Substitutions in a minibinder against tumor necrosis factor ligand superfamily member 13

The target is human tumor necrosis factor ligand superfamily member 13.

Target sequence: AVLTQKQKKQHSVLHLVPINATSKDDSDVTEVMWQPALRRGRGLQAQGYGVRIQDAGVYLLYSQVLFQDVTFTMGQVVSREGQGRQETLFRCIRSMPSHPDRAYNSCYSAGVFHLHQGDILSVIIPRARAKLNLSPHGTFLGFVKL

Starting binder sequence: GVEEKIEELLLEILRPVKGFLGDIDPEATARRLAEILVEAIAEGASEEEYSQELASYLKKVGISADIAERFVQYLREYPRFRELVRELQ

Predicted structure:
């Protein structure tokens, strides 16, 4: 819907694409390092592997990861760390094709969440050294403040 | 023996993906799957029959039907698994 010219509602937007995906030694997880690709407004701060929420509010969050790995299942978790605890906001799980030449699939999820000032959001793949495609067309993370 | 080798292989496959499998214990699951497989083959089960038994167990412990069927498909095409099954037959 079109807003009136006197009260133009601005939705803060941060759309992120991957730089890298890494696991620490001895880690059971793979984390994605992000860079902004589209930014409008303020209140969201990209911090490499995480996004810091500076303005509390209701946000539409979406994520996609394109996996390219020989296994039978893959997926990701969008995690929030805040107020001394870590919690899953949403997750996506897919089965993977068995043939190596076609061992790719993408996993997309979106949801609407109330986020608090200081929350750090990240994408975690609960598998060490997961293989994913870093194309910005296949792997991305985004926030729209509603 | 062969059952133990199968159990070790199944654990090798399940442990890296435990984060996708809910609350299941990969060690207990690998052991139970190996027992089911060995018993089924001893009773003359076809490949389709023991595959269905393995997938059925995974569904019983809370794994979605899609992932259970893909696991069995992945396993049937896994060369070392095929070798171990031939040793049982």
């Amino acid at each position: 819907a079109v807003l009136t010219q006197k009260q133009k509602k601005q939705h803060s937007v941060l759309h992120l694409v991957p730089i890298n995906a890494t696991s620490k030694d001895d880690s059971d997880v793979t984390e994605v390092m992000w860079q902004p690709a589209l930014r409008r407004g303020r209140g969201l701060q990209a911090q490499g592997y995480g996004v810091r929420i500076q303005d509390a509010g209701v946000y539409l969050l979406y994520s996609q990861v394109l996996f390219q790995d020989v296994t039978f299942t893959m997926g990701q978790v969008v995690s929030r760390e805040g107020q001394g605890r870590q919690e899953t906001l949403f997750r996506c799980i897919r089965s993977m094709p068995s043939h190596p030449d076609r061992a790719y699939n993408s996993c997309y999820s979106a949801g609407v969440f109330h986020l608090h000032q200081g929350d750090i959001l990240s994408v975690i793949i609960p598998r060490a050294r997961a293989k994913l495609n870093l194309s910005p067309h296949g792997t991305f993370l985004g926030f729209v403040k509603l | 023996g062969v059952e133990e080798k199968i159990e070790e292989l199944l654990l090798e496959i399940l442990r890296p993906v435990k984060g996708f499998l809910g609350d299941i214990d990969p060690e207990a699951t690998a052991r139970r799957l190996a027992e089911i497989l060995v018993e089924a083959i001893a009773e003359g089960a076809s490949e389709e029959e023991y595959s269905q038994e393995l997938a059925s167990y995974l569904k019983k412990v809370g794994i979605s039907a899609d992932i259970a069927e893909r696991f069995v498909q992945y396993l049937r095409e896994y060369p070392r698994f095929r070798e171990l099954v031939r040793e049982l037959q």

All structures and binding effects here are model predictions, and experiments might show something different.

Candidate 1. The binder bearing Gly22Pro and Gln73Arg is predicted to engage the target about as tightly as the starting design does. In the binder's loop, Pro22 rests against target Arg91, where glycine has no lasting contact. On helix 4, Arg73 only grazes target Ser98, as glutamine does. The loop gains contact with target Ile93 and Arg127 but loses it with Thr73, so the changes may cancel. The starting design remains the incumbent.

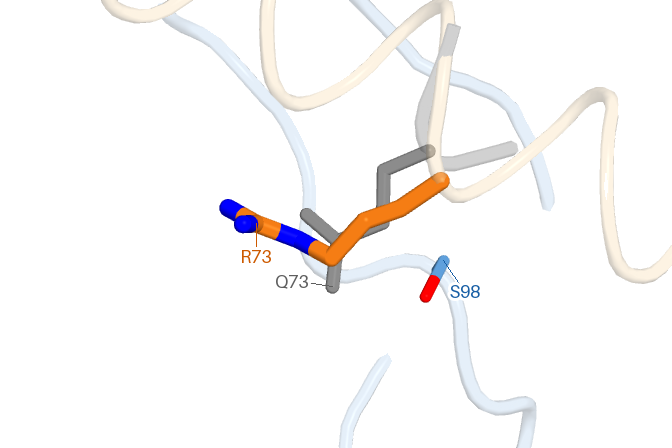
Gln73Arg beside target Ser98, with the old side chain in gray, the new one in orange and the target in blue. These views use one predicted model apiece and draw its polar contacts as dashes; only those that persist from model to model count as bonds in the text.

Candidate 2. Introducing Gly19Ile and Phe71Met into the binder leaves its predicted affinity about the same. Loop residue Gly19 only brushes target Arg91 and Pro126, whereas Ile19 lies against Pro126 and hydrogen-bonds to Arg91 through its backbone. On helix 4, Met71 meets target Phe72 as phenylalanine does, suggesting that a ring is not essential here. Losses nearby, including binder Phe20's contact with target Thr73 and Met74, may offset the gains. Neither substitution is kept.

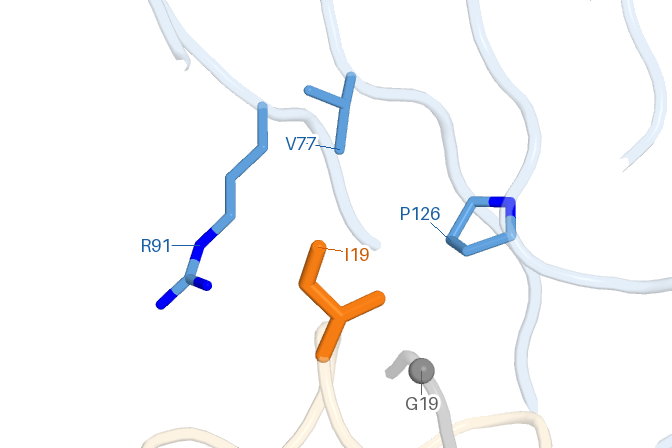
Gly19Ile with target Val77, Arg91 and Pro126.

Candidate 3. With Glu48Ala, Gln73Arg and Tyr74Phe, predicted binding worsens. The model cannot place this binder reliably, so there are no new contacts to explain the result. In the incumbent, Glu48 on helix 3 has no stable target contact, Gln73 is peripheral, and Tyr74 on helix 4 lies against target Thr71 and Phe72. Loss of the tyrosine hydroxyl is therefore a plausible cause, though it is not tested alone. The incumbent stays.

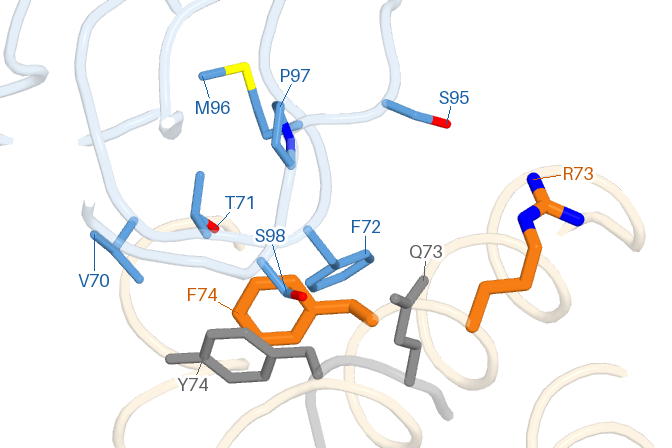
Tyr74Phe and Gln73Arg with target Val70 to Phe72 and Ser95 to Ser98.

Candidate 4. The binder bearing Arg70Ala and Glu77Arg, both on helix 4, is predicted to engage the target far more tightly than the incumbent does. Arg70 lies across target Phe72, Ser95 and Met96 and hydrogen-bonds to the Met96 backbone, while Ala70 touches only Phe72. Arg77 exchanges glutamate's hydrogen bond to target Ser98 for packing against Ser98 and His99. A small, helix-favoring alanine may let the helix seat more comfortably, and the long arginine may suit the adjoining target loop, but their shares cannot be separated. Both substitutions are carried forward.

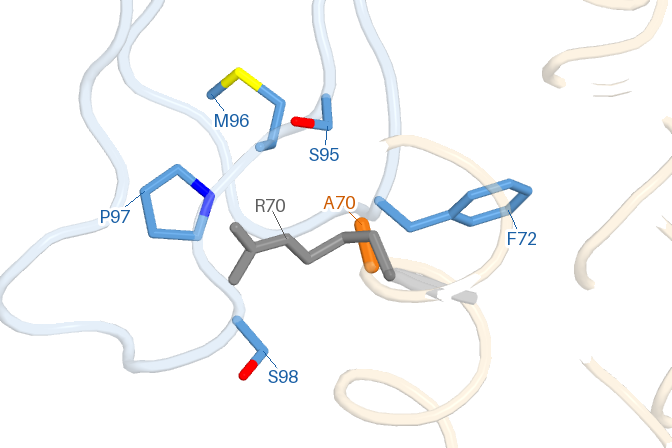
Arg70Ala with target Phe72 and Ser95 to Ser98.

Candidate 5. Introducing Tyr74Leu and Arg77Glu lowers predicted affinity sharply, and no dependable bound arrangement emerges. In the incumbent, Tyr74 covers target Val70, Thr71 and Phe72, and Arg77 lies along target Ser98 and His99. Leucine lacks the broad face of the ring, and glutamate shortens the side chain at 77 while reversing its charge. Either could contribute to the loss, and neither is kept.

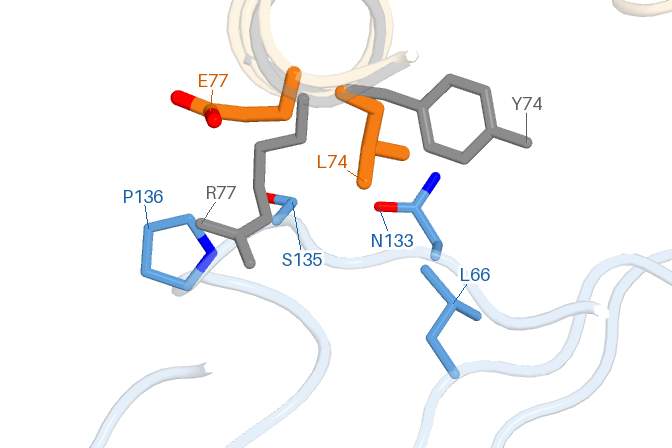
Tyr74Leu and Arg77Glu, with the old binder laid onto the new pose, near target Leu66, Asn133, Ser135 and Pro136.

Candidate 6. Modelled binding with Ser56Ala and Ile67Asp worsens greatly. Position 56 on helix 3 makes no lasting target contact in either form. On helix 4, Ile67 fits against target Phe72, Thr73 and Ser95, and Asp67 replaces that packing with hydrogen bonds to Thr73 and Ser95. Binder Tyr74 also loses its contact with target Phe72. The likely reading is that the new bonds cannot repay the cost of removing nonpolar packing and drawing a charged group out of water. The incumbent is retained.

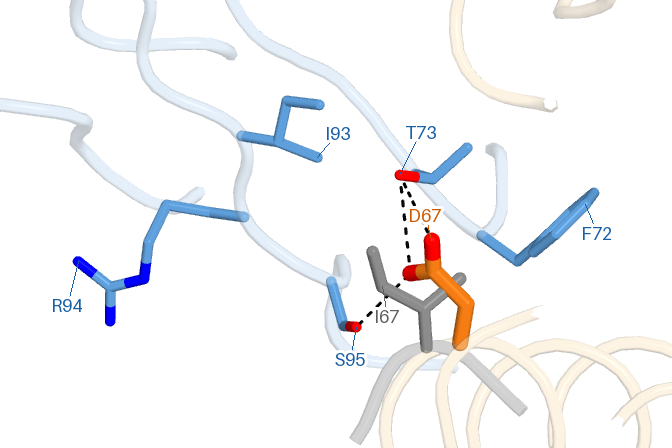
Ile67Asp with target Phe72, Thr73, Ile93, Arg94 and Ser95.

Candidate 7. The binder bearing Ile67Val and Ala70Ser is expected to engage the target less tightly than the incumbent does. Val67 reaches the same target residues as isoleucine, but with less bulk. Ser70 still touches target Phe72 and adds hydrogen bonds to the backbones of Phe72 and Met96, and binder Lys18 gains a salt bridge with target Asp28. However, binder Tyr74 again parts from target Phe72. Snug nonpolar packing seems to matter more here than added polar bonds, although neither substitution can be blamed alone. Both are dropped.

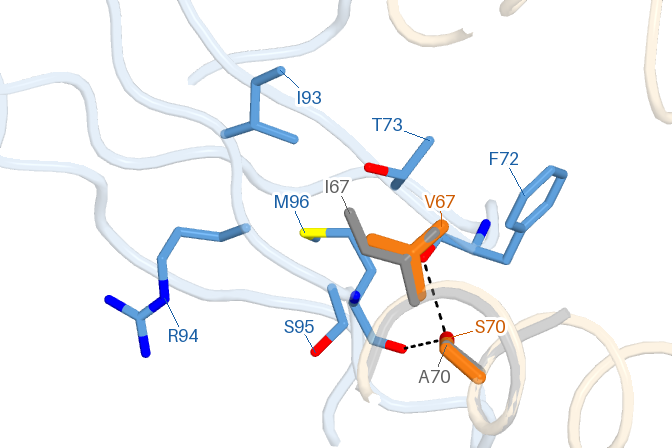
Ile67Val and Ala70Ser with target Phe72, Thr73 and Ile93 to Met96.

Candidate 8. Introducing Phe20Ile and Arg77Gln raises the binder's predicted affinity. In the loop, Ile20 keeps phenylalanine's contacts with target Thr73, Met74, Pro126 and Arg127 but no longer reaches Gly75. Gln77 gives up target His99 and both touches and hydrogen-bonds to Ser98. Binder Leu21 now settles against target Phe72 and Thr73, and binder Ile67 reaches target Ile93. The more compact, beta-branched isoleucine may let its neighbors fit better, though the glutamine could also contribute. This candidate becomes the incumbent.

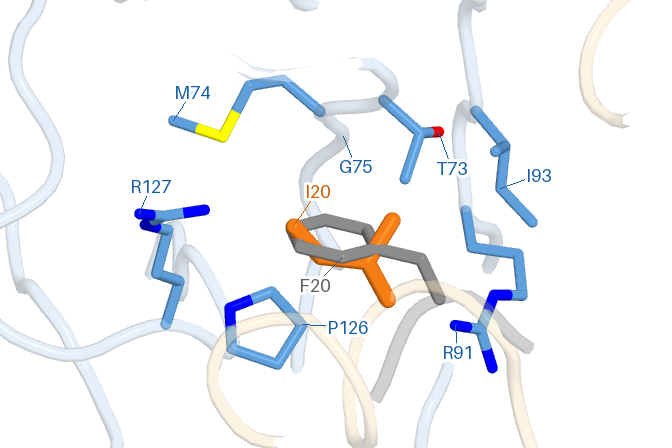
Phe20Ile with target Thr73 to Gly75, Arg91, Ile93, Pro126 and Arg127.

Candidate 9. With Ile20Leu, Gln73Arg and Gln77Arg, computed binding worsens. Leu20 gains target Gly75 and loses Arg127, while binder Leu21 comes away from target Thr73 and binder Ile67 from target Arg94. Arg73 only skims target Ser98, and Arg77 trades the hydrogen bond to Ser98 for contact with target His99. Leucine branches farther from the backbone than isoleucine and may shift the loop unfavorably, but the arginines prevent a firm attribution. The incumbent stands.

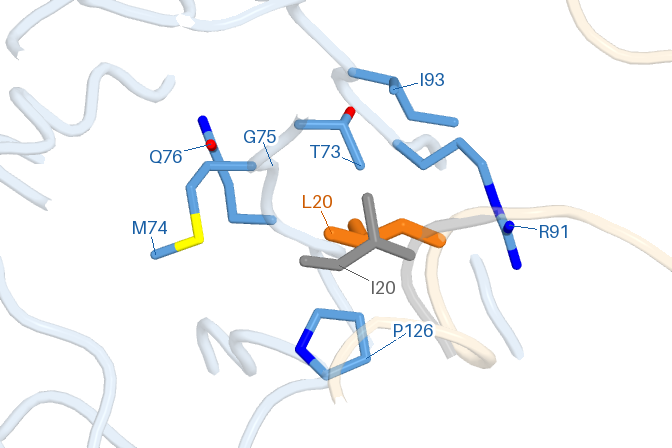
Ile20Leu with target Thr73 to Gln76, Arg91, Ile93 and Pro126.

Candidate 10. The binder bearing Val17Ala and Glu43Lys is predicted to engage the target about as tightly as the incumbent does. Loop residue Val17 touches target Phe72, Thr73 and Arg127, and alanine retains only Phe72. Position 43 on helix 2 has no stable target contact with either charge. Some packing by binder Leu21 and Ile67 is lost, while binder Gln77 gains a hydrogen bond to the backbone of target His99. Valine's extra reach may be worth little, or its loss may be compensated. Neither substitution is adopted.

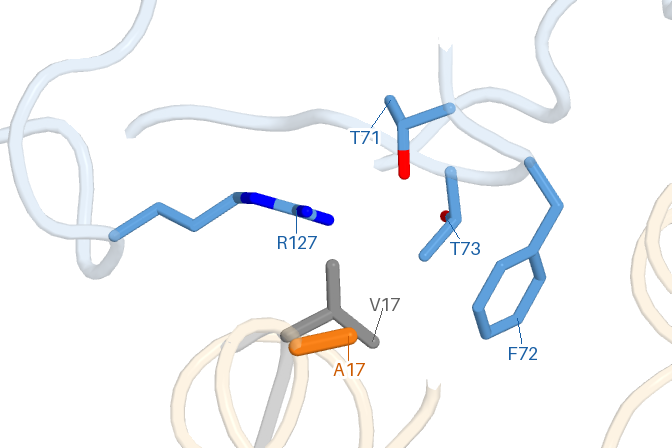
Val17Ala with target Thr71, Phe72, Thr73 and Arg127.

Candidate 11. Introducing Pro16Tyr, Gly19Asp and Ile67Tyr greatly lowers predicted affinity, leaving the binder's placement uncertain. The incumbent's Pro16 and Gly19 only skirt the target near Pro126, whereas its Ile67 sits among target Phe72, Ile93, Arg94 and Ser95. Tyrosine may be too large for that space. Replacing proline and glycine could also alter the loop's shape, and there are no reliable new contacts to distinguish these explanations. The incumbent is unchanged.

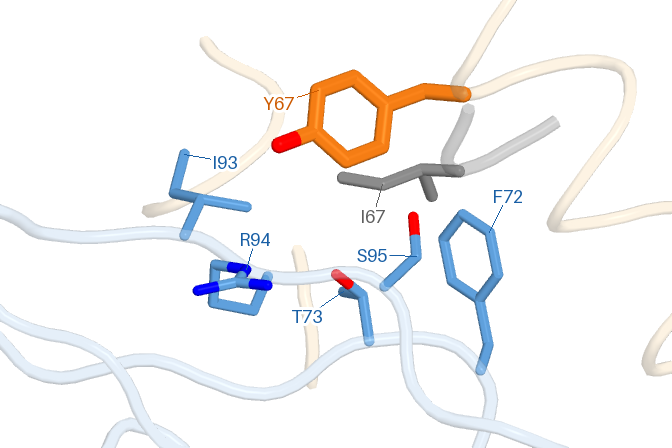
Ile67Tyr with target Phe72, Thr73, Ile93, Arg94 and Ser95.

Candidate 12. Predicted binding with Gly22Pro, Asp66Glu and Gln77Arg improves slightly. On helix 4, Asp66 only hydrogen-bonds to target Ser95. The longer Glu66 keeps that bond, presses against Ser95, bonds to its backbone and forms a salt bridge with target Arg94. Pro22, like glycine, hardly meets target Arg91, and Arg77 again lies along target Ser98 and His99 without glutamine's hydrogen bond. Glutamate's reach toward a positive charge is a plausible source of the small gain, but it is not isolated. All three substitutions are carried forward.

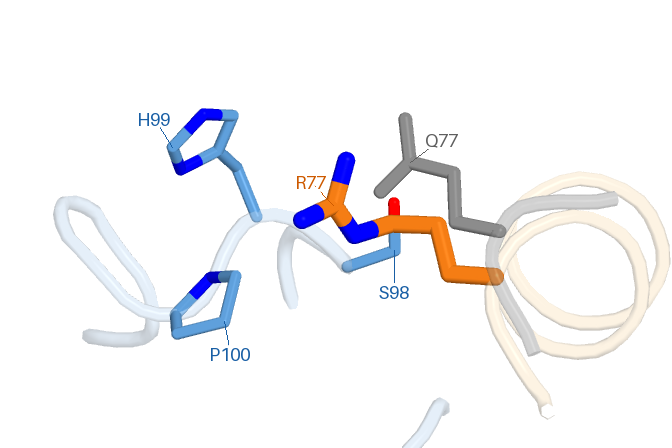
Gln77Arg with target Ser98, His99 and Pro100.

Candidate 13. The binder bearing Ile20Leu and Tyr74His is modelled as engaging the target less tightly than the incumbent does. As in candidate 9, Leu20 exchanges target Arg127 for Gly75, and binder Leu21 loses target Thr73. The backbone hydrogen bond from binder Gly19 to target Arg91 also disappears. His74, smaller than tyrosine, keeps target Val70 and Phe72 but loses Thr71. The recurring loop changes suggest that leucine fits less well than isoleucine, though histidine may share the cost. Neither is kept.

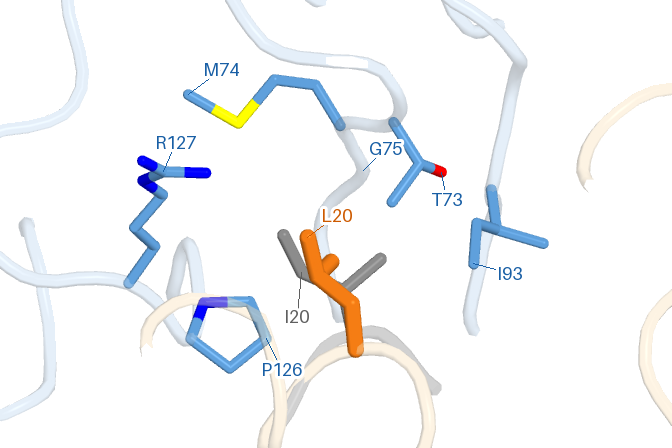
Ile20Leu with target Thr73 to Gly75, Ile93, Pro126 and Arg127.

Candidate 14. Introducing Gly19Asp and Ile67Tyr lowers predicted affinity steeply, and the model finds no trustworthy placement. In the incumbent, the Gly19 backbone bonds to target Arg91, and Ile67 nestles against target Phe72, Arg94 and Ser95. Comparison with candidate 11 shows that a large loss can occur without Pro16Tyr. Crowding at binder position 67 is the likelier cause, since position 19 accommodates isoleucine in candidate 2, but aspartate there is not ruled out. The incumbent remains.

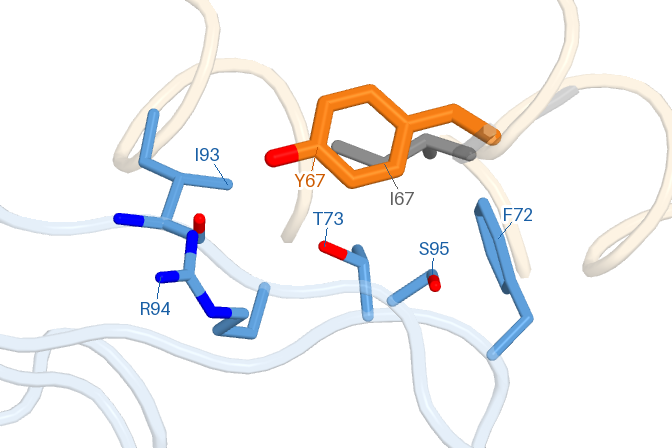
Ile67Tyr beside target Phe72, Thr73 and Ile93 to Ser95.

The best design overall is candidate 12, which is predicted to bind far more tightly than the starting design. It differs from the start by Phe20Ile, Gly22Pro, Asp66Glu, Arg70Ala and Glu77Arg.

Final binder sequence: GVEEKIEELLLEILRPVKGILPDIDPEATARRLAEILVEAIAEGASEEEYSQELASYLKKVGISAEIAEAFVQYLRRYPRFRELVRELQ

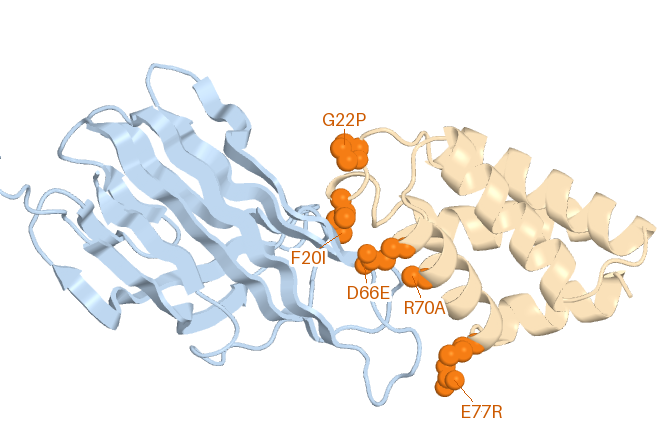
The whole final complex, with the target in pale blue, the binder in pale orange and the side chains that differ from the start as orange spheres.

The predictions favor a binder that surrounds target Phe72 with nonpolar surface, supplied here by Ile13, Leu14, Val17, Leu21, Ile67, Ala70, Phe71 and Tyr74. On helix 4, they favor a medium-sized aliphatic isoleucine at 67, a small alanine at 70 and a broad tyrosine ring at 74. In the binder's loop, they favor beta-branched Ile20 against target Thr73, Met74, Pro126 and Arg127. Polar side chains suit the edge of this patch, with Glu66 reaching target Arg94 and Ser95, and arginine or glutamine at 77 beside target Ser98. Binder positions 17, 22 and 71 appear more tolerant.

Because every candidate combines substitutions, these preferences are inferences. The predictions argue against aspartate or a bulky ring at binder position 67, leucine at 20, replacement of Tyr74, and a return to the starting pair of Arg70 and Glu77. They also disfavor giving up packing around target Phe72 in exchange for extra hydrogen bonds.